Substitutions in a nanobody designed against RaiA

The target, ribosome-associated translation inhibitor RaiA from a Bdellovibrionales bacterium: MFNIISEDFDLTPAIRDGIKEKVDQVNEHLRKEHSISVYLSKSSEQLFTVRMNVRVGKKDITSSDTDRDFYAALSKAKDHLIRQVDRRNKKRIAMRHRQNYGGQ

The starting nanobody, numbered sequentially along its chain: EVQLLESGGGLVQPGGSLRLSCAASGRTLSLAVMGWFRQAPGKGREFVATIQLTFGKTYYGDSVKGRFTISRDNSKNTAYLQMNSLRAEDTAVYYCAAAQFSTRRPSSPEIYDYWGQGTQVTVSS

Here is the predicted structure of the unmutated complex.
Amino acid sequence: MFNIISEDFDLTPAIRDGIKEKVDQVNEHLRKEHSISVYLSKSSEQLFTVRMNVRVGKKDITSSDTDRDFYAALSKAKDHLIRQVDRRNKKRIAMRHRQNYGGQ
Amino acid sequence: EVQLLESGGGLVQPGGSLRLSCAASGRTLSLAVMGWFRQAPGKGREFVATIQLTFGKTYYGDSVKGRFTISRDNSKNTAYLQMNSLRAEDTAVYYCAAAQFSTRRPSSPEIYDYWGQGTQVTVSS
Repeated sequence: MFNIISEDFDLTPAIRDGIKEKVDQVNEHLRKEHSISVYLSKSSEQLFTVRMNVRVGKKDITSSDTDRDFYAALSKAKDHLIRQVDRRNKKRIAMRHRQNYGGQ
Repeated sequence: EVQLLESGGGLVQPGGSLRLSCAASGRTLSLAVMGWFRQAPGKGREFVATIQLTFGKTYYGDSVKGRFTISRDNSKNTAYLQMNSLRAEDTAVYYCAAAQFSTRRPSSPEIYDYWGQGTQVTVSS
């Protein structure tokens, strides 16, 4: 599940689809569906900021990234969100990777 | 699917106060905003207030700014509208509304996907 708030520009179908794609990548990485909130803004200097929030248990994990290219900002925010979640789950993911490669 | 249930309407004297509640149920984690519109007899729907559920920013219609306060409790999936200094012209059916996607113009009813059944507020001496 996800929602979008756009403060400074209108949501086009292309923008919504691009965001859904990144949300799906987060949920696929986490191997289950999470509630993800996406906040978009654009400065007067044509810088796009994308904030993504995911609630994992009782904790909110947030990324925020800025770029002159909207899709670059979106991709950066998604990658940073995943890395923050991975740090919280490092024990579990490292154990899975050792199991997968340890049986080589 | 989201269901919205309003409560807290009633009869109040001019200058009085009421607090409306809107409880959301179902797929509530998909909601970006919750808010209130009102409709007086023979008129169209008027924007009252909206709040961003995750990020907290609020928006008010000009006719209620300074008198009404919107808030939320995300642990209960509930939005509140505190209505102070009520006037006869505030008499209306108040509808809760919610949306998955919101823009900088949350006053447009077309962005809201879910609507409650309404609660009557009557301001009369």

Every structure and binding outcome here was predicted by computer, and none was measured.

1. The first design, Q100T/R104Y, was a far poorer predicted binder than the start, which remained the working design. In the nanobody's CDR3, Gln100 and Arg104 had paired backbone to backbone with target Ile4 and Ser6, while their side chains hydrogen-bonded to the target backbone at Phe2 and Asp8. The variant had no reliable pose, so loss of those side-chain bonds was only a possible cause.

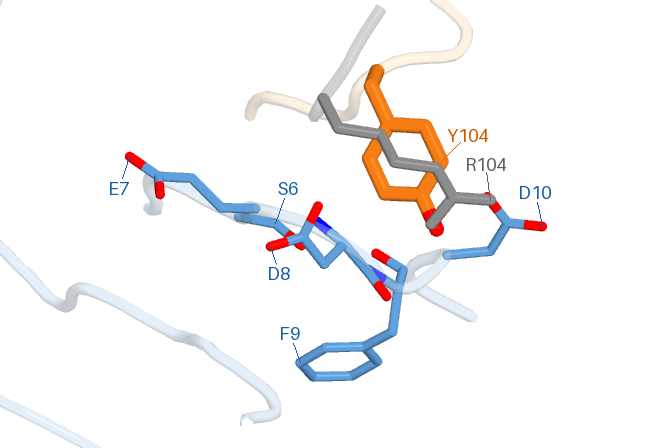
R104Y beside target Ser6 to Asp10, with the old side chain gray, the new one orange and target residues blue. Each close-up shows one of several predicted models, with close polar atoms joined by dashes; the text goes by what most predictions agree on, which may be fewer bonds.

2. The calculation strongly disfavored S30R/T103S/R104L. Binder Ser30 and Thr103 had only grazed the target, whereas Arg104 had made a side-chain hydrogen bond that leucine cannot supply. With no dependable model of the complex, the three effects could not be separated.

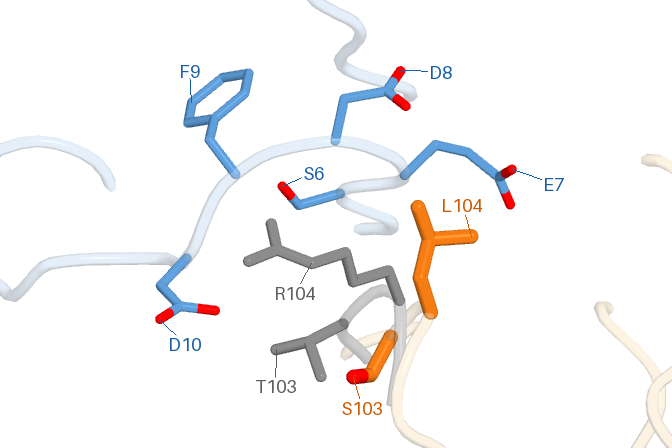
R104L/T103S near target Ser6 to Asp10, overlaid on the earlier pose.

3. R27G/A32R also gave a much poorer predicted binder. In CDR1, Arg27 had rested against target Met1, and Ala32 against target Asn3 and Ile5. Glycine removed one side chain and arginine may have been too large to replace the other, though the variant's placement was uncertain.

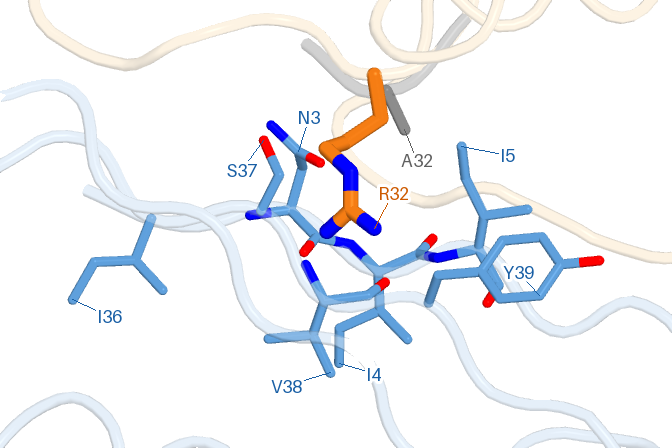
A32R near target Asn3, Ile5 and Ser37, overlaid on the earlier pose.

4. Next came S30V/F55L, which the calculation disfavored. Phe55 in CDR2 had covered target Ile5, Ser37, Tyr39 and Arg51. No trustworthy pose emerged, but leucine may have spanned this broad patch less well than a flat ring.

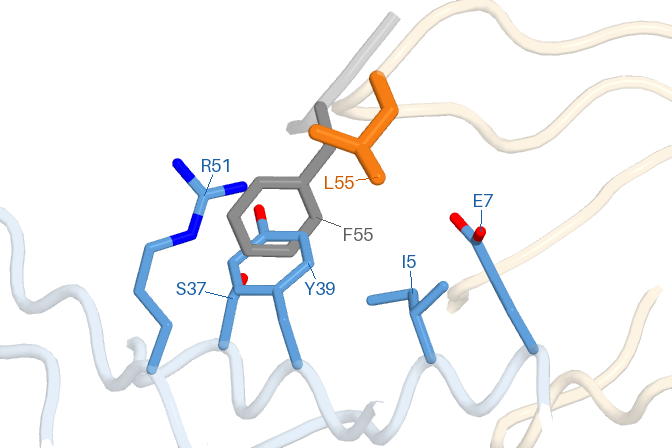
F55L beside target Ile5, Ser37, Tyr39 and Arg51.

5. With L29H/T54V, the nanobody became a far poorer predicted binder. Its Leu29 had lain against target Met1 and Ser35, and its Thr54 had hydrogen-bonded to target Ser37. The substitutions made the first position more polar and removed the hydroxyl from the second; without a reliable pose, neither could be singled out.

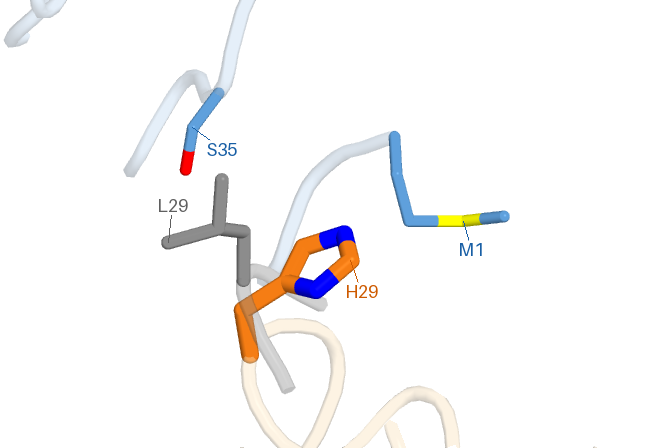
L29H beside target Met1 and Ser35.

6. L29F/Q100D was heavily disfavored by the calculation, and the variant could not be placed with confidence. Aspartate is shorter than glutamine and lacks its amide donor, so binder position 100 probably lost its hydrogen bond to the backbone of target Phe2.

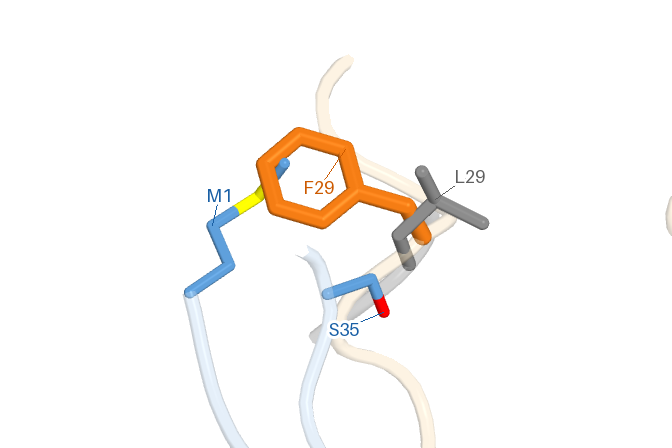
L29F near target Met1 and Ser35, overlaid on the earlier pose.

7. S102A/R104W was a better predicted binder and became the working design. Both binder positions kept their backbone pairing. Trp104 gave up arginine's bond to the backbone of target Asp8, but lay along target Glu7, Asp8 and Phe9 and hydrogen-bonded to Asp10. Binder Val33 also met target Ile5, while binder Phe55 exchanged that contact for target Asn53. The broad indole may have helped, although Ala102 could have shared the credit.

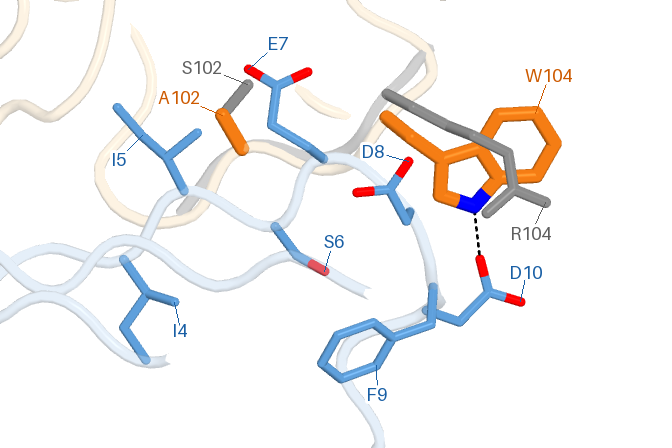
R104W/S102A along target Ile4 to Asp10.

8. A102F/W104R made little difference to predicted binding and was not kept. The restored binder Arg104 formed a salt bridge with target Asp10 but lacked tryptophan's contact with target Phe9. Binder Phe102 and Phe55 reached target Ile5 as binder Val33 left it. The backbone pairing survived, and gains and losses may have cancelled.

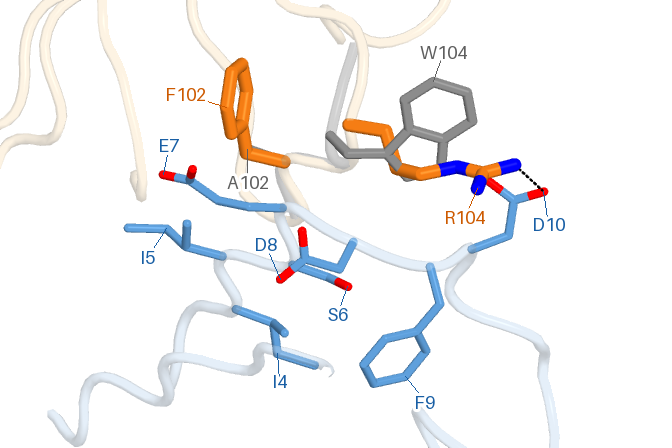
W104R/A102F along target Ile4 to Asp10.

9. The calculation strongly favored T54V/F101Y, and both substitutions were carried forward. Binder Val54 stayed against target Ser37 and Asn53 without threonine's hydrogen bond, while binder Tyr101 added target Asn3 to its contacts with Phe2, Ile4 and Arg16. CDR1 also shifted its grip: Leu29 let go of target Met1 and Ser35, and binder Thr28 and Ser30 engaged target Met1 to Asn3. T54V had also appeared in design 5, so its partner substitution or the background evidently mattered.

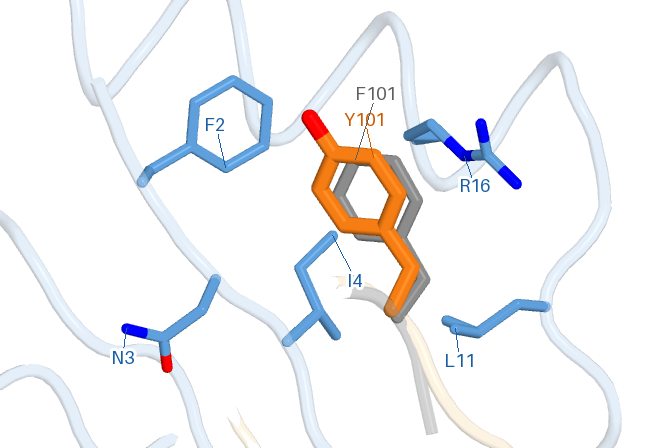
F101Y among target Phe2, Asn3, Ile4 and Arg16.

10. L29F/V54I/F55W yielded a better predicted binder, the new working design. Binder Trp55 covered the same target residues as phenylalanine had (Ser37, Val38, Tyr39, Arg51 and Asn53), perhaps more fully. Binder Ile54 retained only target Ser37, and binder Phe29 merely brushed target Met1. A hydrogen bond between binder Gln52 and target Glu7 returned, offering another possible contribution.

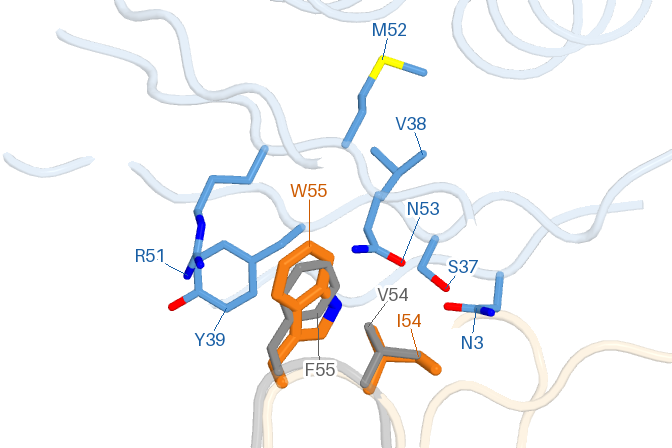
F55W/V54I beside target Ser37, Tyr39, Arg51 and Asn53.

11. I54H/W55V/W104H was strongly disfavored by the calculation. It replaced both interface tryptophans with smaller residues and put a polar ring where binder Ile54 had met target Ser37. Lost packing in CDR2 and CDR3 was a plausible cause, but there was no reliable pose to confirm it.

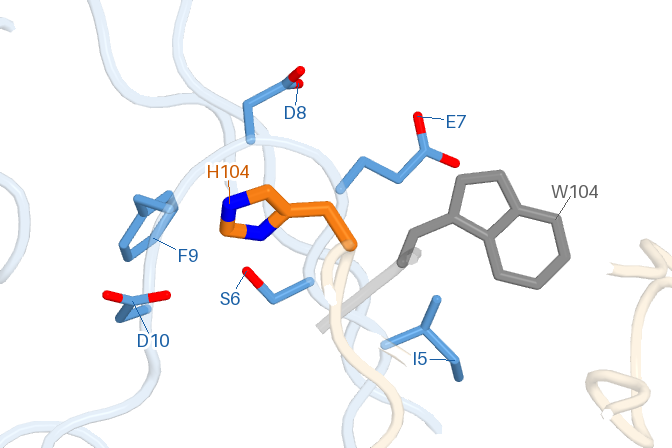
W104H beside target Ile5 to Asp10.

12. A much poorer predicted binder resulted from I54A/W55F. Binder Ala54 scarcely reached target Ser37, and binder Phe55 gained target Ile5 but lost Val38. The binder's Thr28 and Gln52 also lost their contact with target Met1 and their bond to target Glu7, respectively. This suggested that the target surface facing CDR2 rewarded bulk.

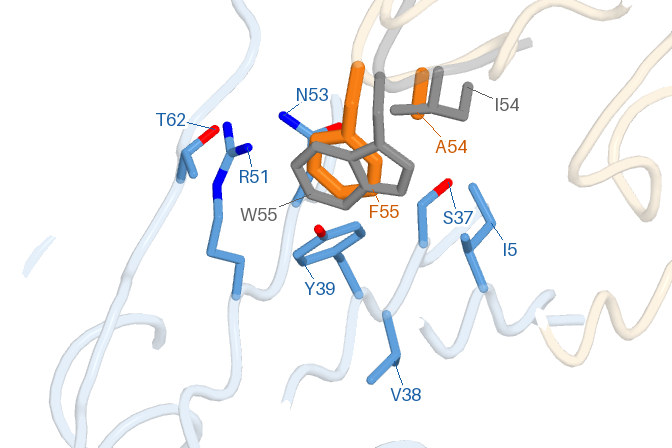
W55F/I54A beside target Ile5, Ser37, Val38 and Tyr39.

13. For L31I/T103R, the result was a far poorer predicted binder. Binder Arg103 only skimmed target Ser6 and formed no salt bridge. In CDR1, Ile31 and Phe29 gained backbone hydrogen bonds to target Asn3, but binder Thr28 lost target Met1, and binder Ser30 lost target Phe2 and Asn3. This resembled the starting arrangement of the loop, which may have been less favorable.

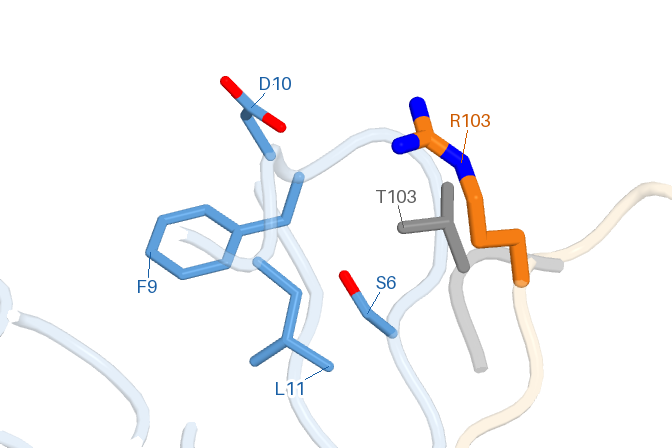
T103R near target Ser6, Phe9, Asp10 and Leu11.

14. The calculation heavily disfavored S30Q/Q100L/W104L. Binder Ser30 had sat against target Met1 and Phe2 and hydrogen-bonded to Asn3 and Ser35; glutamine there made only a backbone bond to Asn3. Binder Leu100 kept its backbone pairing but lost target Phe2 and Asn3, whereas binder Leu104 retained tryptophan's partners. Backbone pairing alone therefore seemed insufficient without the polar side chains around the target's N-terminus.

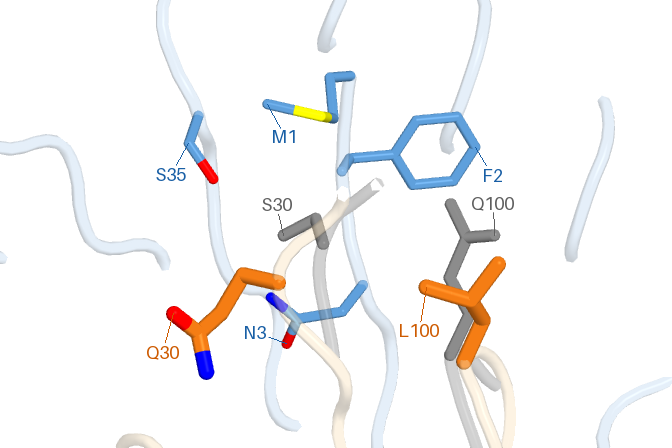
S30Q/Q100L beside target Met1, Phe2, Asn3 and Ser35.

15. S30H/I54Q proved a much poorer predicted binder. Binder His30 kept only target Met1, losing serine's hydrogen bonds. Binder Gln54 still met target Ser37 and added Asn53, though neighboring Trp55 lost target Val38. As in design 14, a larger residue may have fitted poorly at binder position 30.

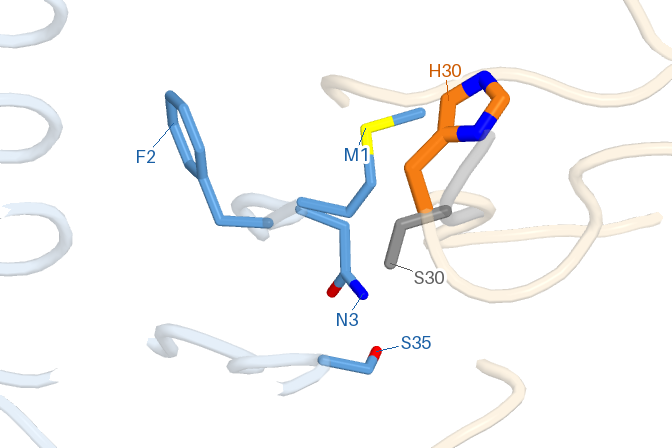
S30H beside target Met1, Phe2, Asn3 and Ser35.

16. T28V/L31I was disfavored by the calculation. Binder Val28 lost threonine's contact with target Met1, binder Ile31 remained at the fringe near target Asn3, and binder Ile54 gained target Asn53. Valine resembles threonine in shape, so the hydroxyl may have mattered, but these small contact changes did not clearly explain the outcome.

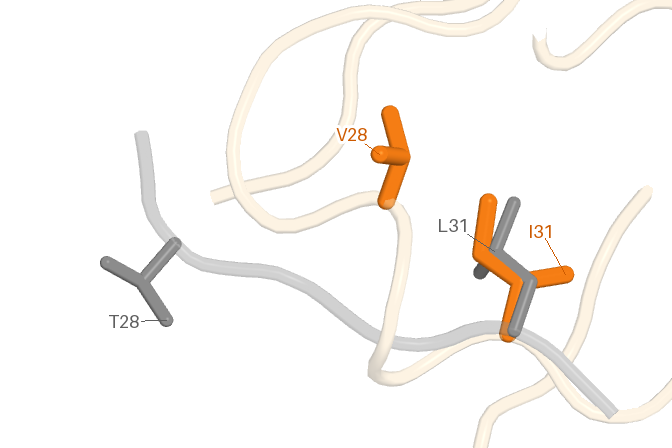
T28V/L31I with the old binder overlaid on the new pose and no target residue close enough to draw.

The best overall was design 10, a far better predicted binder than the start, with a confidently modelled interface. It carried L29F/T54I/F55W/F101Y/S102A/R104W.

Its sequence: EVQLLESGGGLVQPGGSLRLSCAASGRTFSLAVMGWFRQAPGKGREFVATIQLIWGKTYYGDSVKGRFTISRDNSKNTAYLQMNSLRAEDTAVYYCAAAQYATWRPSSPEIYDYWGQGTQVTVSS

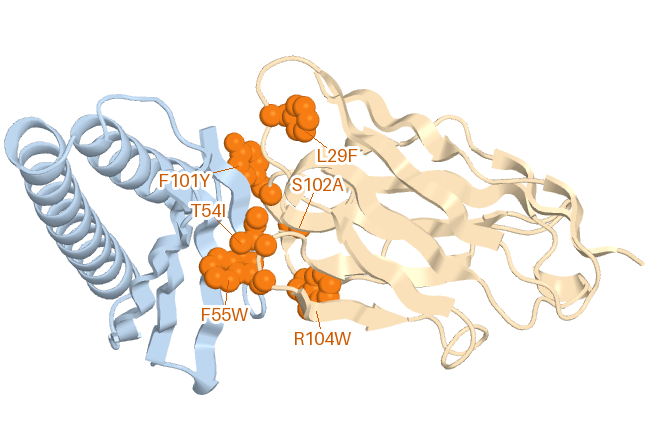
The final complex, with the target pale blue, the binder pale orange and side chains that differ from the start as orange spheres.

The predictions favored a binder whose CDR3 backbone, at positions 100, 102 and 104, paired with target Ile4 and Ser6 in the N-terminal strand. Around that pairing they favored a glutamine donor at 100, tyrosine at 101, and alanine at 102 with tryptophan at 104, although Phe102 with Arg104 did about as well.

In CDR2, they favored a branched hydrophobic residue at 54 and a large aromatic at 55, facing target Ser37 and its neighbors. In CDR1, they favored small polar Thr28 and Ser30 beside target Met1 to Asn3, with small Ala32 against target Ile5. Binder Gln52 and Lys57 engaged target Glu7, and binder Arg105 formed a salt bridge with target Asp10, though these positions were never varied.

The calculation disfavored designs that enlarged binder positions 30 or 32, replaced Gln100, shrank 55, or exchanged Ile54 for alanine, histidine or glutamine. Because substitutions always came in combination, each single-position preference remained an inference.